The binder covers a surface of the target, a thioesterase domain-containing protein, formed mostly by two loops and bordered by a helix and a strand. Methionine, leucine and proline side chains lie there among histidines, tyrosines and exposed backbone groups.

Target sequence: MAEDGVYEPVQVHFDDLDAMGLLHNSRYALLVERAIGAYWQRLGWSADPGRSAFKDVLLAVREFKVTYHAPIMEAGEPVVHFWMERMGRTSGVYGFRVLSADRSVVHADGYRVNVNLDPATLRPAPFSAELRTAAEPLLRAPLPC

Starting minibinder sequence: GMKAMLRAALREEGFPASEEDVQAVADLSTESLANGMPGVDLTDEELAPILRHIVRNWVPRERAARQ

Predicted complex (target, then binder):
């Protein structure tokens, strides 16, 4: 069974399209980042340590893979569907799809790897208990045997 | 191929395209597709609506530039 995950609308403006009316490949990663960011922001995450509900304020991107399938050709609200494939001690892996607004077209898919860093040392650090608990609904459930 | 689909789309838009015009929009289409859809092999059936969309964006710009 496909994981439920989160379906987050994101904005594509007319200015994001090139002169031929297509979204540049680099913009797909920004849509994914904005969707994941919006989810965590709603749960109280902030890059400002004094304002954040989470100790984990320095979440670096280690890897980001986007595979393209069909072009985004219009302004609107495509949907980023994302989940966590796994969550380790210091890093986590999101899977994602970029979908049309009605979800009938898969524009792109891929994965994104975040590493939690200690801001004092810039070395990998364990995710906080708070972040792990908040991430649990994103984790993809094991398939039935 | 691509030029045949572009000619059909230009006709649909009522743009009296020269062969130079067809070549120009073909070059721009190739560049835009490479930038928007890197590494994707599209069938003619998949490509035709995209090229129609490209022409619909190109024609108004070209008309304005010729004013």
């Amino acid at each position: 069974m496909a994981e439920d995950g989160v379906y987050e609308p994101v904005q594509v403006h007319f200015d994001d399209l090139d002169a031929m009316g297509l979204l540049h490949n680099s913009r797909y990663a920004l849509l994914v980042e904005r969707a994941i960011g919006a989810y965590w922001q709603r749960l109280g995450w902030s890059a400002d340590p004094g304002r954040s509900a989470f100790k984990d304020v320095l979440l670096a991107v280690r890897e980001f893979k986007v595979t393209y399938h069909a072009p985004i050709m219009e302004a609107g609200e495509p949907v980023v569907h994302f989940w966590m494939e796994r969550m380790g001690r210091t890093s986590g892996v999101y899977g994602f799809r970029v979908l049309s607004a009605d979800r009938s077209v898969v524009h792109a898919d891929g994965y994104r790897v975040n590493v939690n860093l200690d801001p004092a040392t810039l070395r990998p650090a364990p995710f906080s208990a708070e972040l792990r608990t908040a991430a649990e609904p994103l984790l993809r459930a094991p398939l039935p045997c | 191929g691509m030029k045949a689909m572009l000619r059909a789309a230009l006709r649909e838009e009522g743009f009296p395209a020269s062969e130079e015009d067809v070549q120009a929009v073909a070059d721009l289409s190739t560049e835009s597709l490479a930038n928007g859809m890197p590494g994707v092999d599209l069938t003619d059936e998949e490509l035709a609506p995209i090229l129609r969309h490209i022409v619909r964006n190109w024609v108004p710009r070209e008309r304005a530039a010729r004013q």

All structures and effects described here come from computation, and none from experiment.

In the starting design, binder residues L28 and S32 of helix 2 and I54, N57 and W58 of helix 3 surround target M20. The loop between these helices lays M37, P38 and V40 along the target segment from Y68 to P71. Binder S32, N35, H53 and R61 supply hydrogen bonds. Each variant is made from, and compared with, the current lead, the best design up to that point. All mutations are in the binder.

## Variant 1: G36M

G36M likely disfavors complex formation, and strongly. G36, at the end of helix 2, only grazes target L23, H24, N25, Y28 and Y68. A methionine may crowd this close approach, but the model gives no reliable complex in which to check. The starting design remains the current lead.

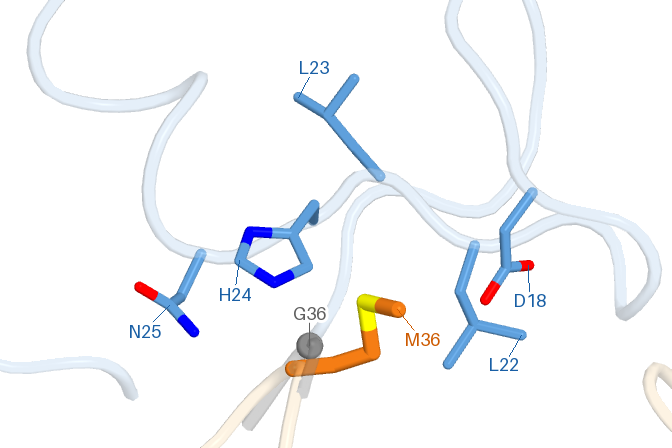
G36M is shown beside target D18 and L22 to N25, with the old side chain gray, the new one orange and target residues blue. Here and below, any dashes link polar atoms that lie close in one sampled model; the text goes by what most predictions agree on, which may be fewer bonds.

## Variant 2: G36R and R61E

In silico, G36R with R61E should greatly lower affinity for the target. The first puts a long, charged side chain where glycine skims the surface. The second replaces a helix 3 arginine that rests on target A19 and donates a hydrogen bond to its backbone, which glutamate cannot do. The binder's placement is uncertain, and either mutation could be responsible.

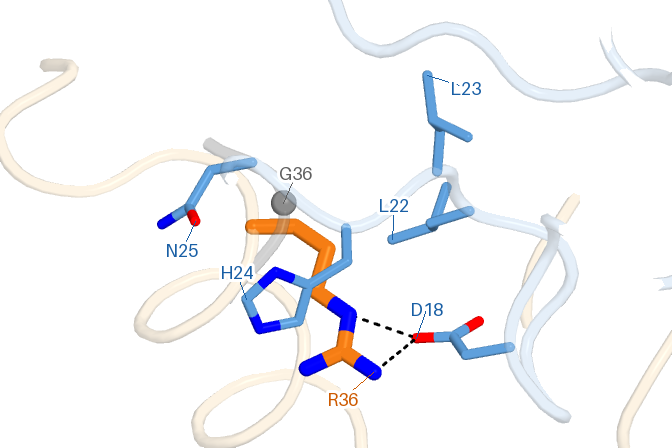
G36R is shown with target D18, L22, L23, H24 and N25.

## Variant 3: N35H and P38T

With N35H and P38T, the binder is predicted to bind the target less readily. In the current lead, N35 lies against target H24 and forms backbone hydrogen bonds with target N25, while P38 touches target N25 and Y68. Losing the rigid proline may loosen this turn, although the new contacts cannot be modelled with confidence.

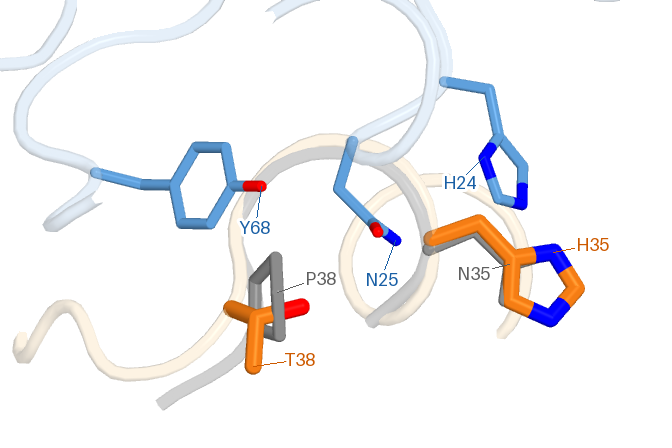
N35H and P38T appear beside target H24, N25 and Y68.

## Variant 4: N35H and G36N

N35H together with G36N likely disfavors complex formation. Both alter the end of helix 2 where it meets target H24 and N25, and no dependable arrangement emerges. Asparagine may bury a polar amide without a partner, but N35H, shared with the previous variant, is also a suspect.

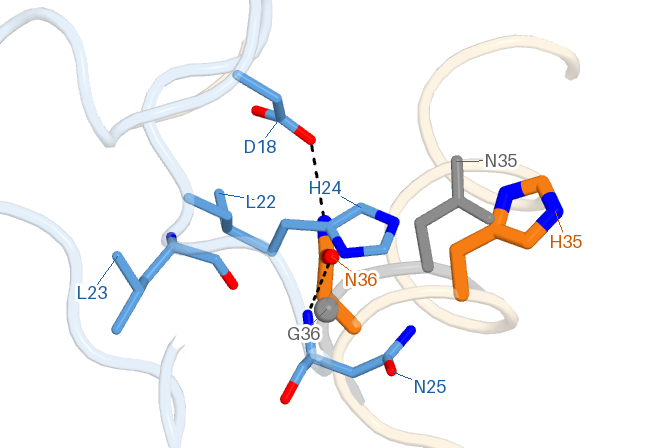
G36N and N35H are drawn with target D18 and L22 to N25.

## Variant 5: L33I and M37E

In silico, L33I with M37E should lower affinity sharply. L33 of helix 2 only brushes target L22, whereas M37 lies across target H69, A70 and P71. Moving a charge out of water onto alanine and proline is costly, which suggests M37E as the cause. With paired mutations and no trustworthy structure, this remains an inference.

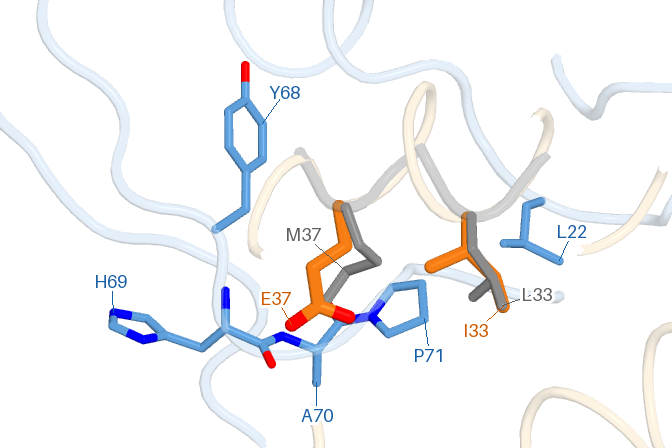
M37E and L33I are shown with target L22 and Y68 to P71.

## Variant 6: N35T and H53Y

Carrying N35T and H53Y, the binder is expected to bind less readily. H53 of helix 3 fits against target G21 and M73 and hydrogen-bonds to their backbone, a geometry that the longer tyrosine probably cannot copy. The branched threonine may also disturb the backbone pairing with target N25. The modelled complex is too uncertain to separate these effects.

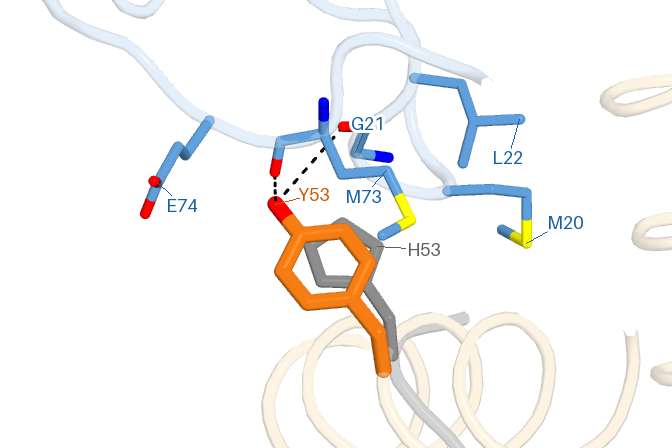
H53Y appears among target M20, G21, L22, M73 and E74.

## Variant 7: L28V and G36W

L28V with G36W likely leaves complex formation about unaffected. V28 still touches target M20. W36 hydrogen-bonds to target Y28 and spreads over that residue and target Y68 to P71, and binder I50 gains contact with target L22. However, binder M37 loses its hold on target H69, A70 and P71.

A large residue can therefore fit at position 36, but here it seems mainly to take over surface that its neighbor already covers. Neither mutation is kept.

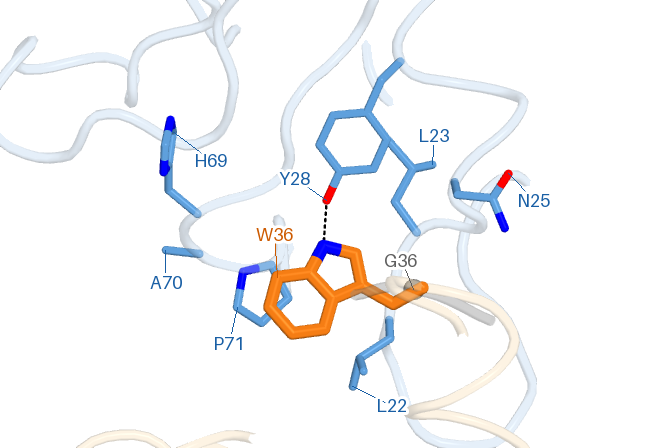
G36W is drawn with target L22, L23, N25, Y28 and H69 to P71.

## Variant 8: L33I and L42R

In silico, L33I with L42R should lower affinity for the target. Both leucines are peripheral, L33 near target L22 and the loop residue L42 near target H69. Isoleucine suits a helix less well than leucine, and arginine adds charge to a nonpolar position. Without a reliable complex, the contacts do not explain the loss.

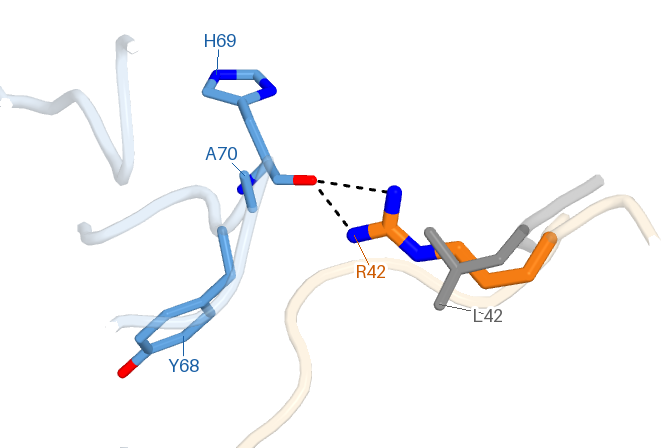
L42R is shown near target Y68, H69 and A70.

## Variant 9: L28Y and L33K

With L28Y and L33K, the binder is predicted to bind far less readily. L28 forms part of the pocket for target M20, where a tyrosine ring may be too bulky, and lysine brings a charge near the nonpolar target L22. The binder finds no convincing placement, so both explanations are tentative.

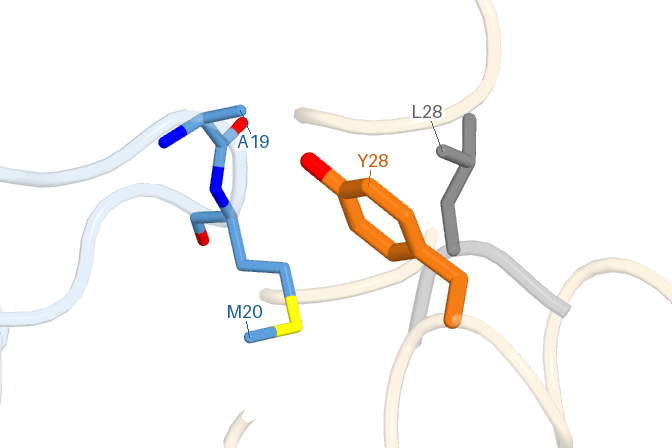
L28Y appears beside target A19 and M20.

## Variant 10: I50E

I50E likely disfavors complex formation by a wide margin. I50 of helix 3 rests on target P71 and M73, whose nonpolar side chains offer a carboxylate nothing in exchange for its lost water. The new geometry is unresolved, but this single mutation suggests that position 50 needs a hydrophobic residue.

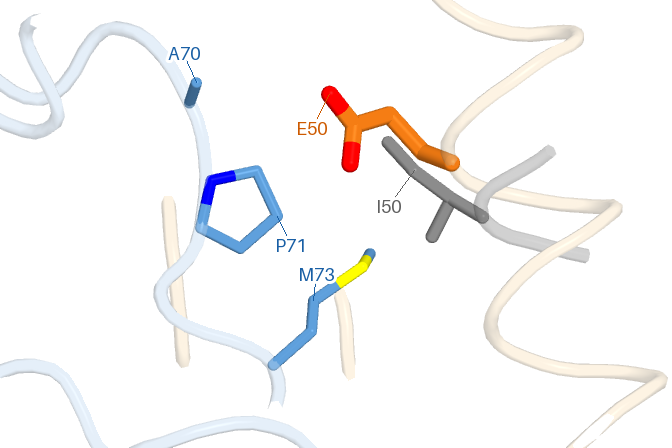
I50E is drawn with target A70, P71 and M73.

## Variant 11: N35Q and R61I

In silico, N35Q with R61I should not appreciably alter affinity. Q35 preserves the packing against target H24 and the backbone hydrogen bonds with target N25. I61 still touches target A19 but lacks arginine's hydrogen bond, so that bond appears dispensable, unless glutamine compensates for it. The starting design stays the current lead.

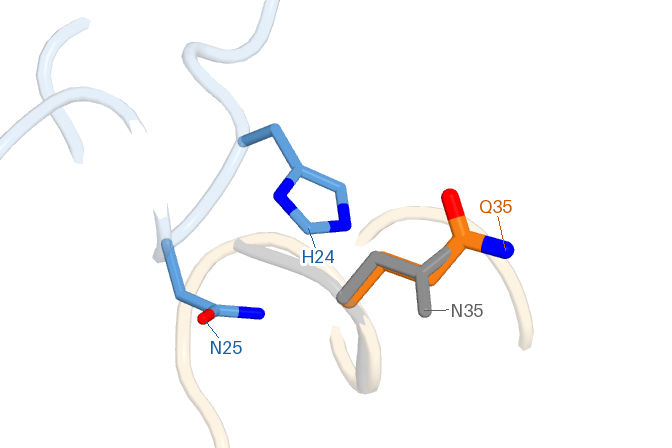
N35Q is shown against target H24 and N25.

## Variant 12: P38Y and L42I

Given P38Y and L42I, the binder is expected to bind less readily. Tyrosine replaces the compact ring that sits against target N25 and Y68, and isoleucine changes the branching near target H69. The binder's loop may lose its shape, though no dependable structure confirms this.

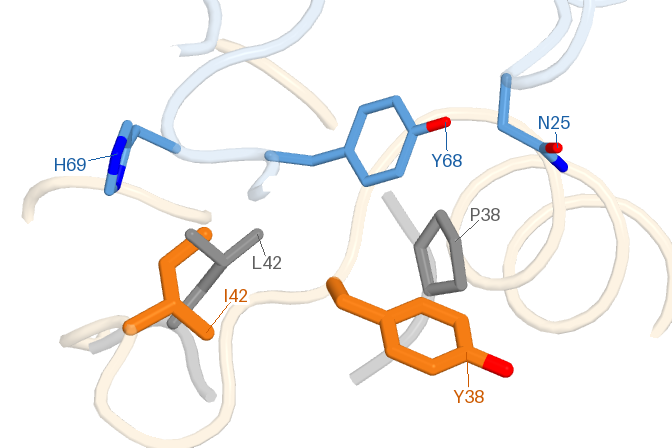
P38Y and L42I appear with target N25, Y68 and H69.

## Variant 13: P38A and R61E

P38A with R61E likely disfavors complex formation. Alanine offers target N25 and Y68 less surface than proline and frees the backbone, while glutamate reverses the charge beside target A19. The binding geometry is uncertain, and either change may contribute.

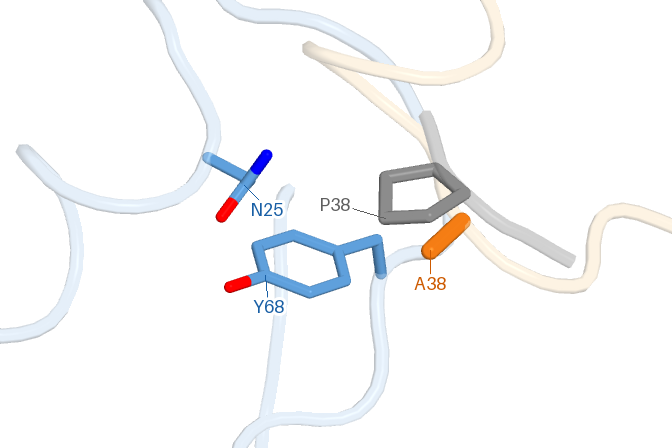
P38A is drawn beside target N25 and Y68.

## Variant 14: G36A

In silico, G36A should raise affinity for the target. Where glycine makes only glancing contacts, the new methyl group settles against target L22, and binder L33 now engages that leucine too. In exchange, binder M37 loses target H69 and binder I54 loses target L22.

Alanine probably fills a small hydrophobic gap while steadying helix 2. Unlike tryptophan, it leaves binder M37 on target A70 and P71. This variant becomes the current lead.

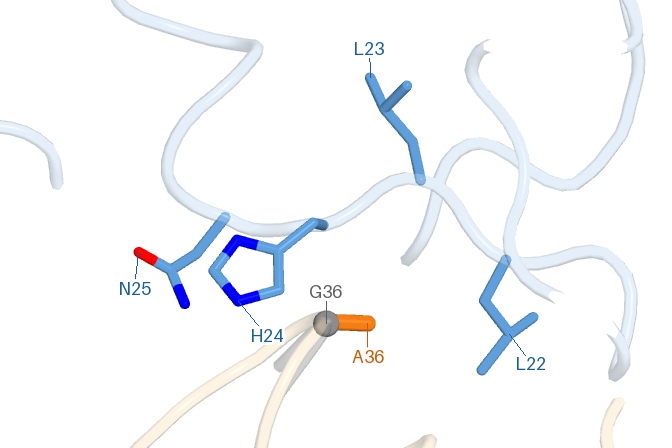
G36A is shown with target L22, L23, H24 and N25.

## Variant 15: L28F and I54F

With L28F and I54F added, the binder is predicted to bind much less readily. L28 and I54 meet target M20 from different helices, and two rigid rings may overfill the space that the methionine needs. No reliable complex results, and both mutations are discarded.

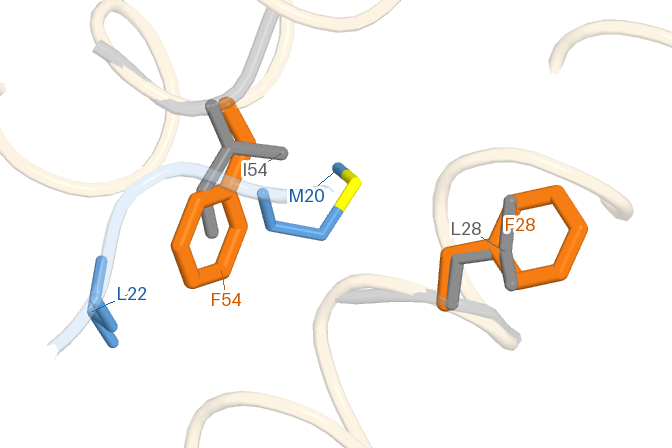
I54F and L28F appear beside target M20 and L22.

## Variant 16: E13Q and I54M

E13Q with I54M likely favors complex formation. In the current lead, I54 touches target M20, whereas M54 reaches both target M20 and L22. A flexible, unbranched side chain plausibly adapts better to this pair. Position 13 in helix 1 has no lasting target contact before or after, although an indirect effect is possible. Both mutations join G36A in the current lead.

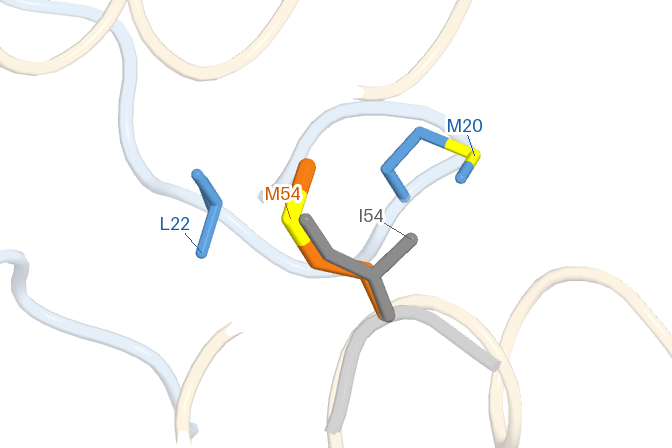
I54M is drawn with target M20 and L22.

## Variant 17: H53P and M54L

In silico, H53P with M54L should greatly lower affinity. L54 keeps target M20 and L22 and adds target M73. P53 still touches target M73, but loses the packing on target G21 and the hydrogen bonds to the backbone of both. Binder N57 also leaves target M20, and binder V40 leaves target Y68.

Proline, which donates no hydrogen bond and may kink helix 3, is the more plausible cause. The current lead is unchanged.

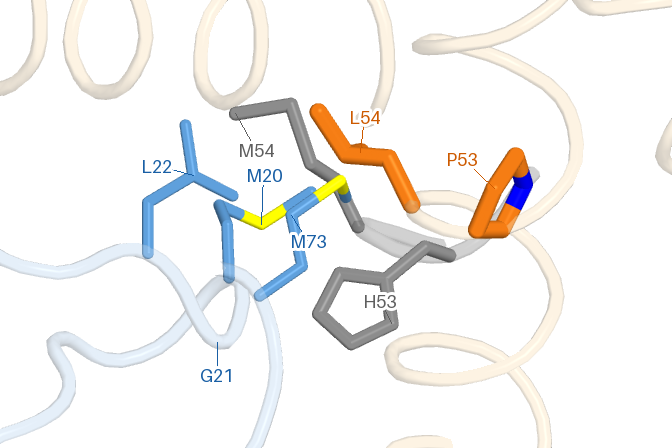
H53P and M54L are shown with target M20, G21, L22 and M73.

## Variant 18: A24E and L42F

Bearing A24E and L42F, the binder is predicted to bind more readily. L42 scarcely reaches target H69, but F42 rests on target P71, and binder M37 gains contact with target Y28. Aromatic rings pair well with proline, which may explain the gain. Position 24 in helix 2 makes no consistent target contact in either form, and its share is unknown. Both mutations enter the current lead.

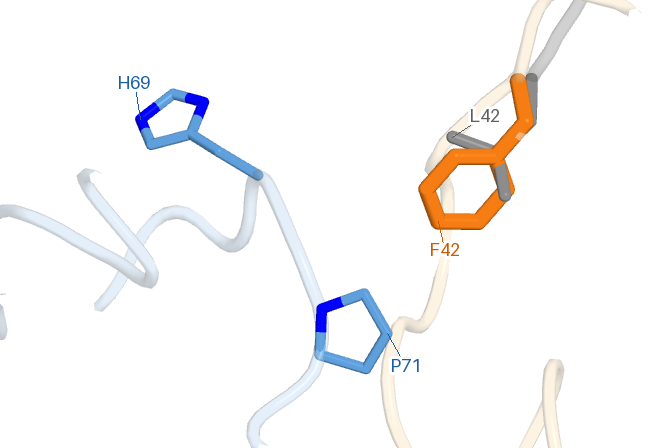
L42F appears beside target H69 and P71.

## Variant 19: S29A and P38V

S29A with P38V likely disfavors complex formation strongly. Position 29 in helix 2 only brushes target M20 as either residue, but V38 loses proline's contacts with target N25 and Y68. Binder M37 also parts from target Y28 and A70, and binder L33 from target L22. These spreading losses suggest that proline organizes the loop and its surroundings. Neither mutation is kept.

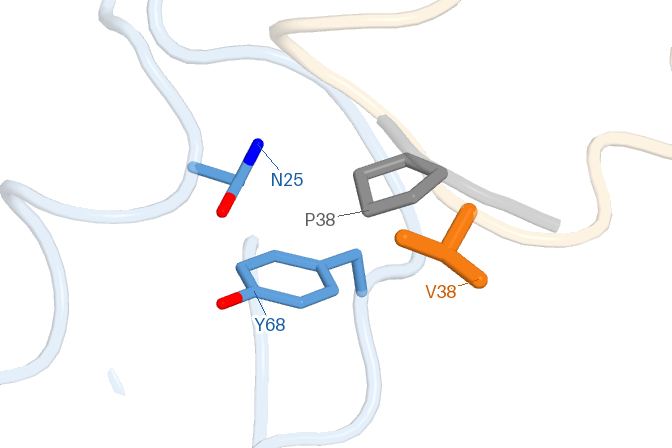
P38V is drawn with target N25 and Y68.

## The resulting design

The best design overall is variant 18, which carries E13Q, A24E, G36A, L42F and I54M. It is predicted to bind far better than the starting design, and its interface is modelled with confidence.

Final sequence: GMKAMLRAALREQGFPASEEDVQEVADLSTESLANAMPGVDFTDEELAPILRHMVRNWVPRERAARQ

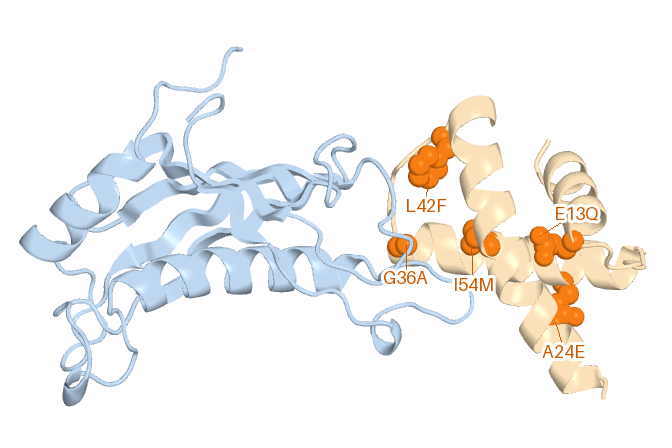
The whole final complex shows the target in pale blue and the binder in pale orange, with side chains that differ from the start as orange spheres.

The predictions favor a fitted, largely hydrophobic surface around target M20 and L22. Binder L28, S32, N57, W58 and a flexible methionine at 54 enclose target M20, while M54, L33 and a small alanine at 36 cover target L22. Along target Y68 to M73, they favor nonpolar binder residues: M37, P38, V40, I50 and an aromatic ring at 42. Hydrogen bonds complete the interface, from binder S32 to target D18, from binder H53 to the backbone of target G21 and M73, and from binder position 35, where asparagine or glutamine serves, to target N25.

The predictions argue most directly against glutamate at binder position 50 and methionine at 36. Evidence from paired mutations also discourages arginine or asparagine at 36, charge at 33, 37 or 42, glutamate at 61, aromatic rings at 28 and 54, and replacing P38 or H53.